Mutational analysis of an antibody Fv designed against RepC

The target was the replication initiation protein RepC from Acetobacteraceae.

Target sequence: MTLTSPLRGFKAGPNFLLQLVPDLRDLCASSRPHEAELIEAVEMLTGSLGISSHAWRQACNVMGRYEAAVAVCVISAKSRKGKVRSAGGLLRAMIERHLDGTLALDRTLYGLASDLSTDRTYH

Starting Fv, numbered sequentially along each chain: VH: QVQLVESGGVVVQPGGSLRLSCAASGFTFSDKYMHWVRQAPGKGLEWVSLIWPNGSGTHYSDSVKGRFTISRDNSKNSLYLQMNSLRTEDTALYYCAKESRSDFVPGPLDAWGQGTLVTVSS VL: QSVLTQPPSASGTPGQRVTISCSGSSANIGSRAVNWYQHLPGTAPKLLIYSNNKRPSGVPDRFSGSKSGTSASLAISGLQSEDEADYYCAAYDNNYRVVFGGGTKLTVL

Here is the predicted structure of the unmutated complex.
């Protein structure tokens, strides 16, 4: 059985992720990276967030690679706002919620997108 | 201890306006999604509206969209509902409700006030 | 706008097990978590079950929840007289709105 995508149809494209997590630009060789390059950049970002390689690979395996990258970007954005106690713990909680069918990031992503439109000083 | 205290419910005529308030305490108000839920006499719970923690986003039920405006003042730990163009079917007990802390999913309403009664009658 | 479908009433005797059904669609229960609320008239509603089957602190383990497809169920075992209340299921929809069930009045005989 296929679990429902945690994005629930929210369109989290590369430009959105770069606005959400500006640090990704320094981890990408291209000025307009495609999804595969962003996934690799997010994998590098997991180290600075304290997310283990095991948790990252598990997220990729159960959610999909791009969906896992978006989940880590959500964690990164919330961490910058001081709202995350443990990034690794939060990713493991997201994995468990995905496995039980309850992970839905779409409202959180919509809220983060709205914050970017209101707060232009973070570019 | 979490507390939510609604106020402002009165009798108003159809077509009138009314503003409800909800005073919050016992939690970090600015971190929480807040909701209004109502219950008409003899009926079940009906969700009315929600607002993002920073006030930047709102959602409304179809029955109130365009007539009601949810807002918040995080410096006063207060939630508001401005109700315009009131109809008799808006008669209800209006609850203020707090969404649980959730970093990545919409959460349940884990604390509720006792409600404030709005009666729309000629 | 949408309403989840619950039976309007249910009943049981003390010590028995009662279940309350909740039916929705792929746009709510089928894709989102189900929560349950207990409402004693004259008091504030109380969260009873969240995330389909999880209990908040202070809710006895004789209350349990489950979800299958577009339907959910609340079960109350070891029924007690104080369980006499209205029970509501709820879920978010795909437009980030909350949809409540019509409510079930539970009578303890």
């Amino acid at each position: 059985m296929t679990l429902t995508s945690p994005l629930r149809g929210f369109k989290a494209g590369p430009n959105f992720l770069l606005q959400l997590v500006p640090d990704l630009r320094d981890l990408c060789a291209s000025s307009r990276p495609h999804e595969a390059e962003l996934i690799e950049a997010v994998e590098m970002l997991t180290g600075s967030l304290g997310i283990s390689s095991h948790a990252w690979r598990q997220a990729c395996n159960v959610m999909g690679r791009y969906e896992a990258a978006v989940a880590v970007c959500v964690i990164s954005a919330k961490s910058r706002k001081g709202k995350v106690r443990s990034a690794g713990g939060l990713l493991r909680a997201m994995i468990e919620r995905h496995l039980d069918g309850t992970l839905a990031l779409d409202r959180t992503l919509y809220g983060l997108a709205s914050d970017l439109s209101t707060d232009r000083t973070y570019h | 201890q979490v507390q939510l205290v609604e106020s402002g419910g009165v009798v108003v005529q159809p077509g009138g306006s009314l503003r409800l308030s909800c005073a919050a305490s016992g939690f970090t108000f600015s971190d929480k999604y807040m909701h209004w839920v109502r219950q008409a006499p003899g009926k079940g719970l009906e969700w009315v509206s929600l607002i993002w923690p920073n006030g930047s986003g709102t959602h409304y039920s179809d029955s109130v969209k365009g007539r009601f405006t949810i807002s918040r003042d995080n410096s006063k730990n207060s939630l508001y509902l401005q109700m315009n163009s009131l109809r008799t079917e808006d008669t209800a007990l209006y609850y203020c409700a707090k969404e649980s802390r959730s970093d990545f999913v919409p959460g349940p309403l884990d604390a509720w006030g006792q409600g404030t009664l709005v009666t729309v009658s000629s | 706008q949408s309403v989840l479908t619950q039976p309007p009433s249910a009943s049981g005797t003390p010590g028995q097990r009662v279940t309350i059904s909740c039916s929705g669609s792929s746009a709510n229960i089928g894709s989102r978590a189900v929560n349950w609320y207990q409402h004693l008239p004259g008091t504030a509603p109380k969260l009873l079950i969240y995330s389909n089957n999880k209990r908040p602190s202070g809710v006895p383990d004789r209350f349990s929840g489950s979800k299958s497809g577009t339907s959910a169920s609340l079960a109350i075992s070891g029924l007690q007289s104080e369980d006499e209340a209205d029970y509501y299921c709820a879920a978010y929809d795909n437009n980030y709105r909350v949809v409540f069930g019509g409510g079930t009045k539970l009578t303890v005989l």

All structures and binding outcomes were computational predictions, and none was measured.

After heavy-chain D31S, E99D and V105A, predicted affinity was far lower than for the starting design. Heavy-chain Glu99 had formed a salt bridge with target Arg107, Val105 had rested against target Leu103 and Ala104, and Asp31 had grazed target Lys83. The shorter side chains may have fallen short of these partners, but the mutant could not be placed reliably and no single mutation could be blamed.

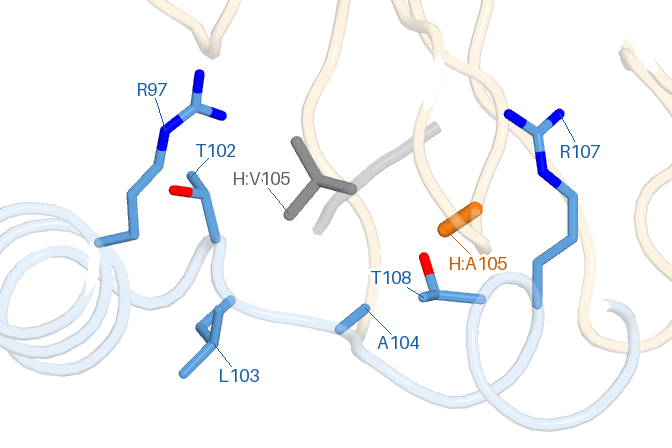
Heavy-chain V105A overlaid on the earlier pose near target Leu103 and Ala104, with the old side chain gray, the new one orange and target residues blue. The close-ups each come from a single predicted structure, whose polar contacts are dashed; some don't hold up in repeat predictions, and the text doesn't count them.

Heavy-chain F104D reduced predicted binding. In CDR-H3, the phenylalanine had lain against target Leu90, Ala93, Met94, Arg97 and Leu103. Aspartate kept the Leu103 contact and added a salt bridge to target Lys78 and hydrogen bonds to target Ala104 and Thr108. These polar gains apparently could not replace a ring on a largely hydrophobic surface, and the starting design was retained.

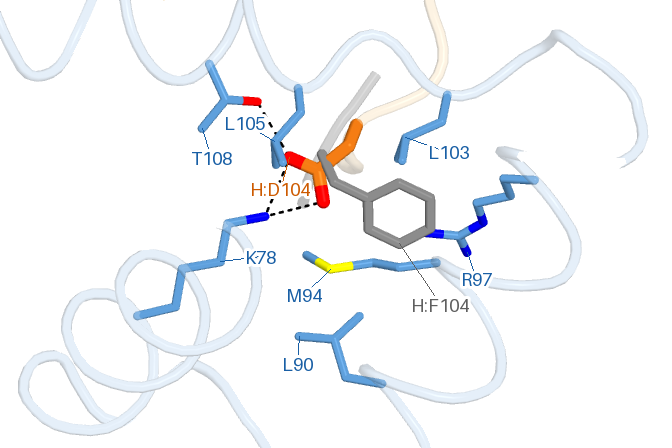
Heavy-chain F104D with target Lys78, Leu90, Met94, Arg97 and Leu103.

Heavy-chain V105T rendered the Fv a stronger predicted binder. Valine had made nonpolar contact with target Leu103 and Ala104, whereas threonine lay against target Arg97 and hydrogen-bonded to the Ala104 backbone. A hydroxyl on a side chain of similar size probably suited the exposed backbone of this target loop. This mutant became the working design.

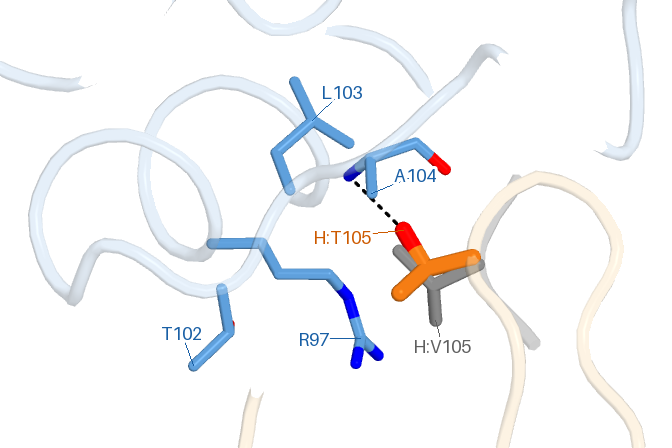
Heavy-chain V105T with target Arg97, Thr102, Leu103 and Ala104.

With heavy-chain L50I and light-chain R32G, predicted affinity fell sharply. Heavy-chain residue 50 only brushed target Arg107 before and after. Light-chain Arg32, in CDR-L1, had formed a salt bridge with target Asp106 and lain against target Arg8 despite their like charges, while glycine made no lasting contact. That loss was the likelier cause, although it was not isolated. Neither mutation was kept.

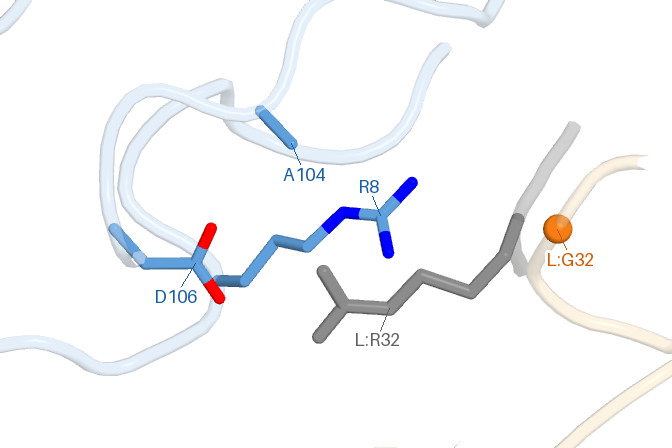
Light-chain R32G with target Arg8, Ala104 and Asp106.

The effect of light-chain R32K was a large reduction in predicted binding. No reliable complex was obtained, so the fate of the contacts with target Arg8 and Asp106 was unknown. Positive charge alone was evidently insufficient, perhaps because lysine lacks the flat group with which arginine can stack against another arginine. The mutant was discarded.

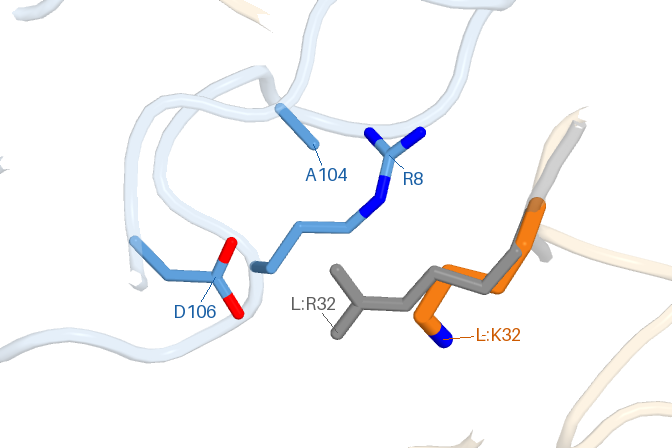
Light-chain R32K overlaid on the earlier pose near target Arg8 and Asp106.

Light-chain K54S left the Fv about as potent a binder in the prediction. The CDR-L2 lysine had formed a salt bridge with target Asp100, and serine had no persistent partner. The bridge appeared to contribute little, as is common for ion pairs exposed to water. The working design kept its lysine.

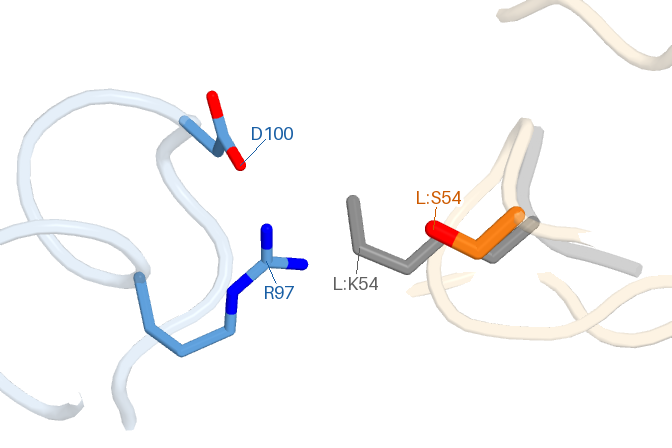
Light-chain K54S with target Arg97 and Asp100.

After heavy-chain G57M and P106R together with light-chain Y96R, computed affinity was much lower. Heavy-chain Gly57 had made no stable contact, but Pro106 had touched target Arg107. Light-chain Tyr96 had hydrogen-bonded to target Asp106 and lain against target Arg107 and Tyr110. Added arginines near Arg107 may have caused crowding or repulsion, although the mutant's placement was too uncertain to tell. All three mutations were dropped.

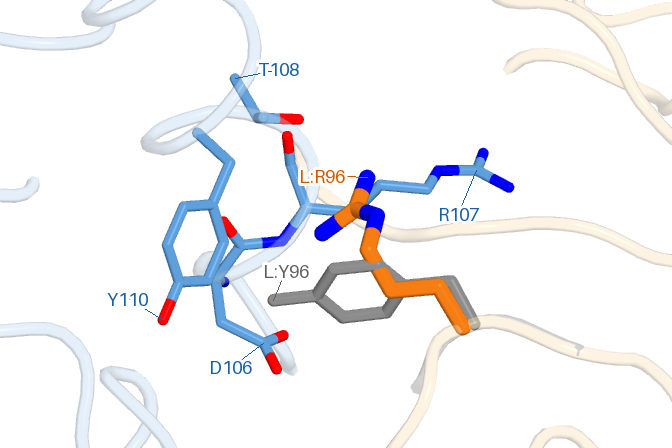
Light-chain Y96R overlaid on the earlier pose near target Asp106, Arg107 and Tyr110.

Heavy-chain P106R combined with light-chain R32Y left predicted binding essentially as it was. The pose shifted, and heavy-chain Arg106 hydrogen-bonded to the backbone of target Thr102 and Leu103 and formed a salt bridge with target Asp106, but sat near the positive target Arg8 and Arg107. Light-chain Tyr32 gave up the Asp106 bridge and hydrogen-bonded to target Arg8. Gains and losses seemed to cancel, and the working design was unchanged.

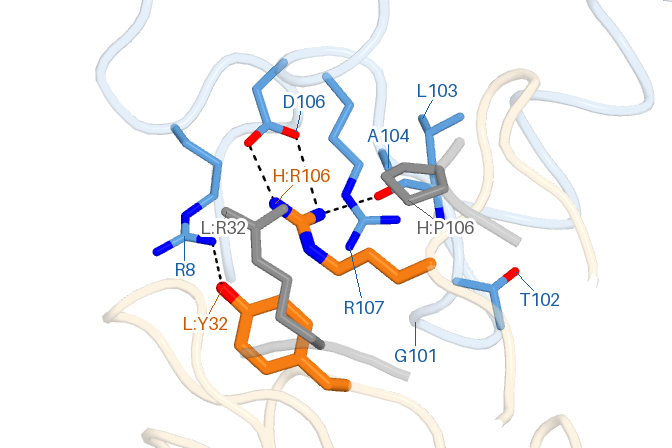
Heavy-chain P106R and light-chain R32Y with target Arg8, Thr102, Leu103, Asp106 and Arg107.

Heavy-chain W52I, D103K and T105S made the Fv a far weaker predicted binder. Heavy-chain Trp52 had covered target Arg107, Tyr110 and Gly111, Asp103 had lightly touched target Lys78 and Thr108, and Thr105 had engaged target Arg97 and Ala104. Losing the large ring or placing a positive charge near Lys78 could each have been costly, but no dependable structure emerged to distinguish the causes. The mutant was rejected.

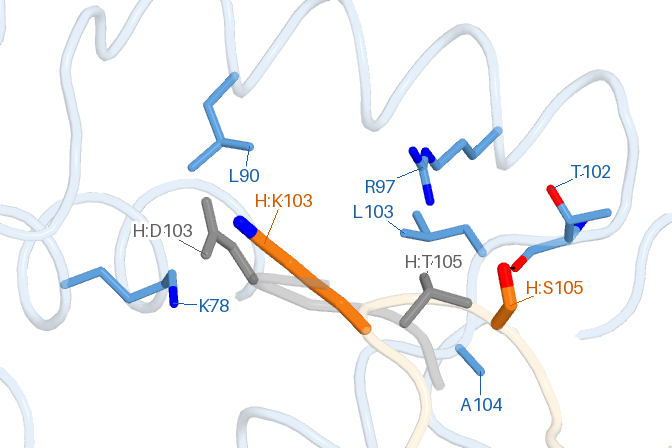
Heavy-chain T105S and D103K with target Lys78, Arg97 and Ala104.

With heavy-chain P106R alone, predicted affinity was far lower. The pose again shifted, and the arginine bridged to target Asp106 while lying near the like charge of target Arg107. Heavy-chain Trp52 lost its contact with Arg107, and heavy-chain Thr105 lost its hydrogen bond to target Ala104. The mutation was not kept. Since the earlier pairing with light-chain R32Y had been neutral, the tyrosine evidently compensated, possibly by removing a positive charge from an already basic region.

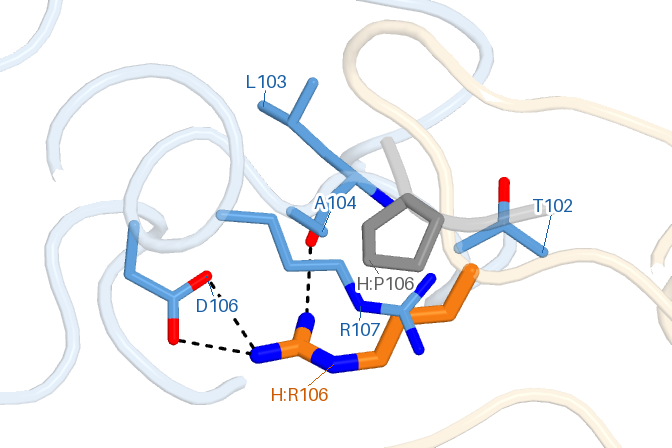
Heavy-chain P106R with target Thr102, Leu103, Ala104, Asp106 and Arg107.

Heavy-chain T105I greatly reduced modelled binding. Isoleucine touched target Leu103 but lacked threonine's contact with target Arg97 and hydrogen bond to the target Ala104 backbone. Together with the earlier valine, this suggested that the site favored a compact, hydroxyl-bearing side chain over added hydrophobic bulk. Threonine was retained.

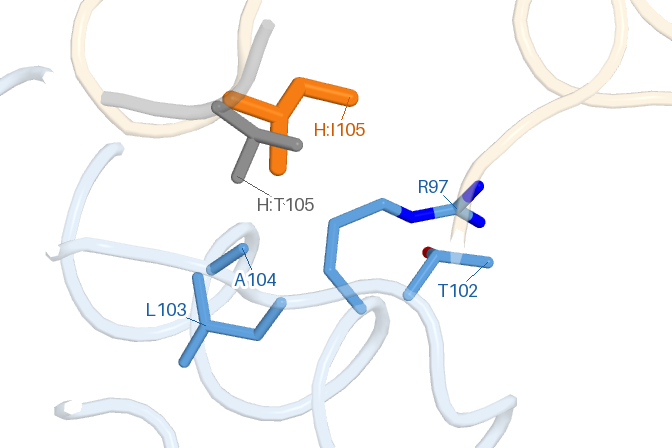
Heavy-chain T105I with target Arg97, Thr102, Leu103 and Ala104.

Heavy-chain S102D and P106L with light-chain R32Y rendered the Fv more potent in predicted binding. In a shifted pose, heavy-chain Asp102 formed a salt bridge with target Arg97, where serine had made no regular contact. Heavy-chain Leu106 extended proline's contact with target Arg107 to target Thr102 and Ala104, and made a backbone hydrogen bond with Thr102. Light-chain Tyr32 only skimmed target Thr4, Arg8 and Gly101. Nearby, heavy-chain Asp103 paired with target Lys78, and heavy-chain Thr105 moved its hydrogen bond to Arg97. Better charge matching and fuller packing plausibly both helped, and all three mutations entered the working design.

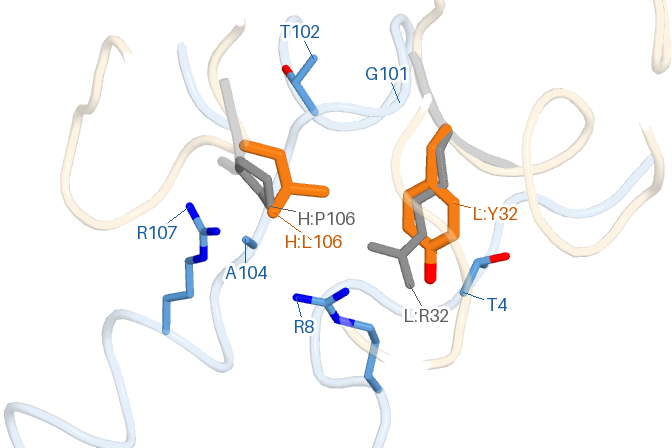
Heavy-chain P106L and light-chain R32Y near target Thr4, Arg8, Thr102, Ala104 and Arg107, with the old binder overlaid on the new pose.

After heavy-chain L106T, predicted affinity was lower. Threonine preserved the backbone hydrogen bond with target Thr102 and the contact with target Arg107, but no longer fitted against Thr102 and Ala104. Heavy-chain Asp102 and Phe104 also lost their contacts with target Arg97. Leucine's longer, uncharged side chain probably seated CDR-H3 better, and it was retained.

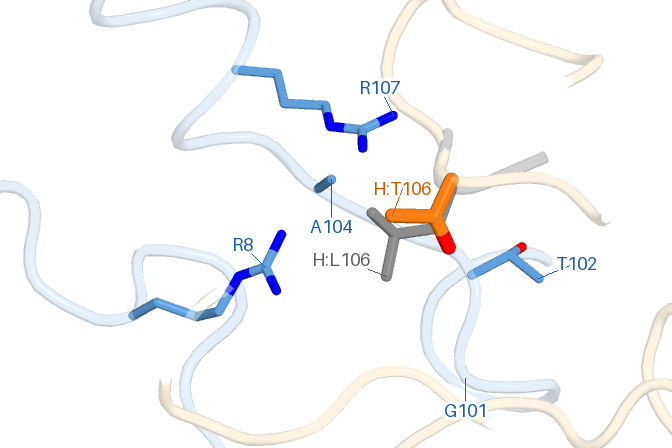
Heavy-chain L106T with target Thr102, Ala104 and Arg107.

Heavy-chain Y33F and F104D together weakened predicted binding. Heavy-chain residue 33 touched target Arg107 with or without its hydroxyl. Heavy-chain Asp104 formed salt bridges with target Lys78 and Arg97 but forfeited the ring's contacts with target Leu90, Met94 and Leu103, and heavy-chain Asp102 lost its own bridge to Arg97. As F104D had already been unfavorable alone, it was the more probable cause. Neither mutation was adopted.

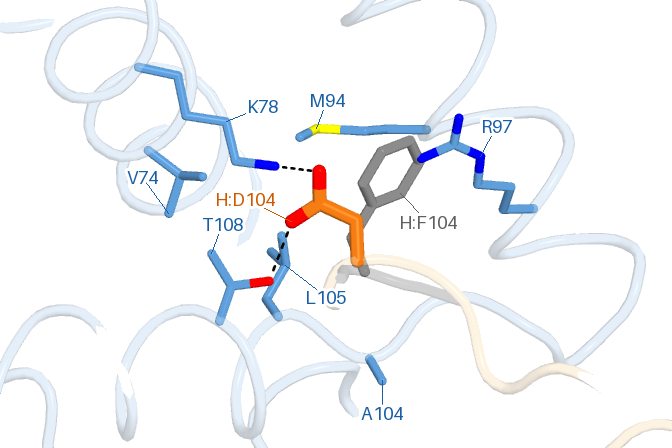
Heavy-chain F104D with target Lys78, Met94, Arg97 and Thr108.

Heavy-chain F104Y and light-chain Y96K made the Fv a better predicted binder. Heavy-chain Tyr104 preserved the ring's contacts with target Leu90, Met94, Arg97 and Leu103. In CDR-L3, light-chain Tyr96 had by then contacted only target Arg8. Lysine kept that contact, hydrogen-bonded to the Arg8 backbone and formed a salt bridge with target Asp106, while light-chain Tyr92 gained a hydrogen bond to target Arg107. Restoring a charged partner for Asp106 may explain the gain, although the mutations were not tested separately. Both were carried into the working design.

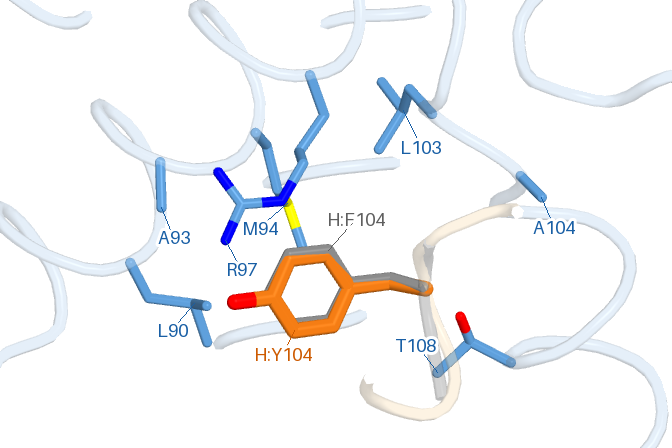
Heavy-chain F104Y with target Leu90, Met94, Arg97, Leu103 and Ala104.

With light-chain N52E, computed affinity declined. The CDR-L2 asparagine had hydrogen-bonded to the backbone of target Asp100, which glutamate only grazed. Glutamate cannot donate such a bond and was probably also repelled by the acidic target residue. Asparagine was kept.

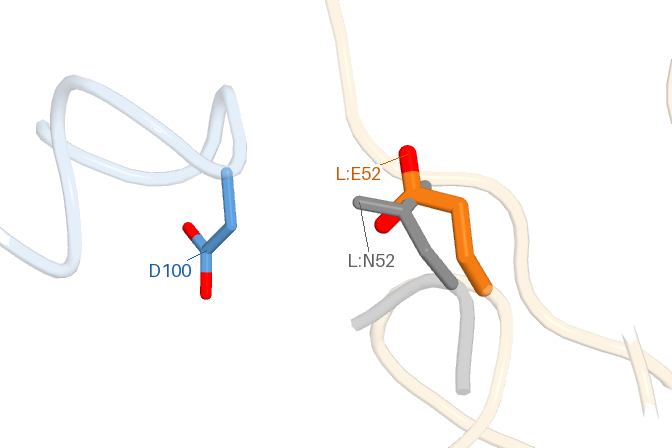
Light-chain N52E with target Asp100.

Heavy-chain D103N reduced predicted binding. Asparagine maintained the backbone-mediated hydrogen bonds with target Thr108 but lost the salt bridge to target Lys78. Because the two side chains are nearly identical in shape, the negative charge appeared to be what mattered, and aspartate was retained.

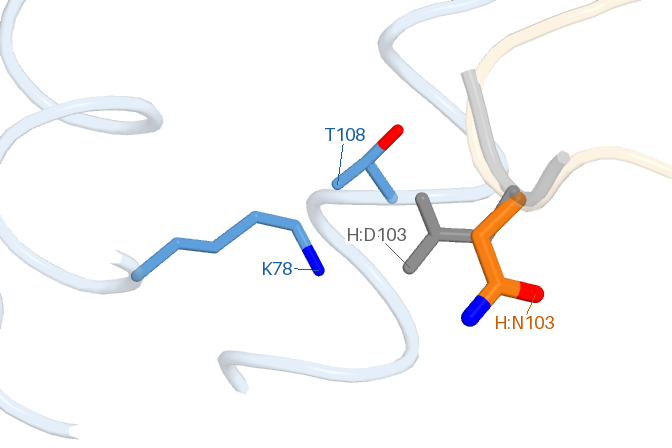
Heavy-chain D103N with target Lys78 and Thr108.

The best design overall carried heavy-chain S102D, F104Y, V105T and P106L and light-chain R32Y and Y96K. It was predicted to bind far better than the starting Fv, through a confidently modelled interface.

Final sequence: VH: QVQLVESGGVVVQPGGSLRLSCAASGFTFSDKYMHWVRQAPGKGLEWVSLIWPNGSGTHYSDSVKGRFTISRDNSKNSLYLQMNSLRTEDTALYYCAKESRDDYTLGPLDAWGQGTLVTVSS VL: QSVLTQPPSASGTPGQRVTISCSGSSANIGSYAVNWYQHLPGTAPKLLIYSNNKRPSGVPDRFSGSKSGTSASLAISGLQSEDEADYYCAAYDNNKRVVFGGGTKLTVL

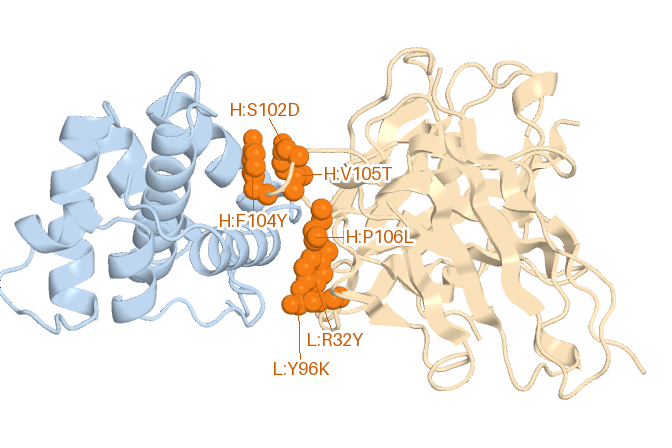
The final complex, with the target pale blue, the binder pale orange and side chains that differ from the start shown as orange spheres.

Overall, the predictions favored an interface centered on CDR-H3. They preferred an acid at heavy-chain 103 for target Lys78, and an aromatic ring at heavy-chain 104 for target Leu90, Met94, Arg97 and Leu103. A compact threonine suited heavy-chain 105, beside target Arg97, and an uncharged leucine suited heavy-chain 106, between the target's Thr102 to Ala104 loop and Arg107. Heavy-chain Tyr33, Trp52 and Glu99 supplied further contacts with target Arg107 and Tyr110, although none was varied alone, and the role of heavy-chain Asp102 remained uncertain.

In the light chain, the predictions favored a hydrogen-bond donor at position 52 for the target Asp100 backbone and, in combination with other mutations, tyrosine at 32 and lysine at 96, the latter pairing with target Asp106. The light-chain Lys54 salt bridge appeared dispensable when tested. The changes to avoid were an acid at heavy-chain 104 or light-chain 52, loss of charge at heavy-chain 103, hydrophobic bulk at heavy-chain 105, threonine or an uncompensated arginine at heavy-chain 106, and lysine or probably glycine at light-chain 32.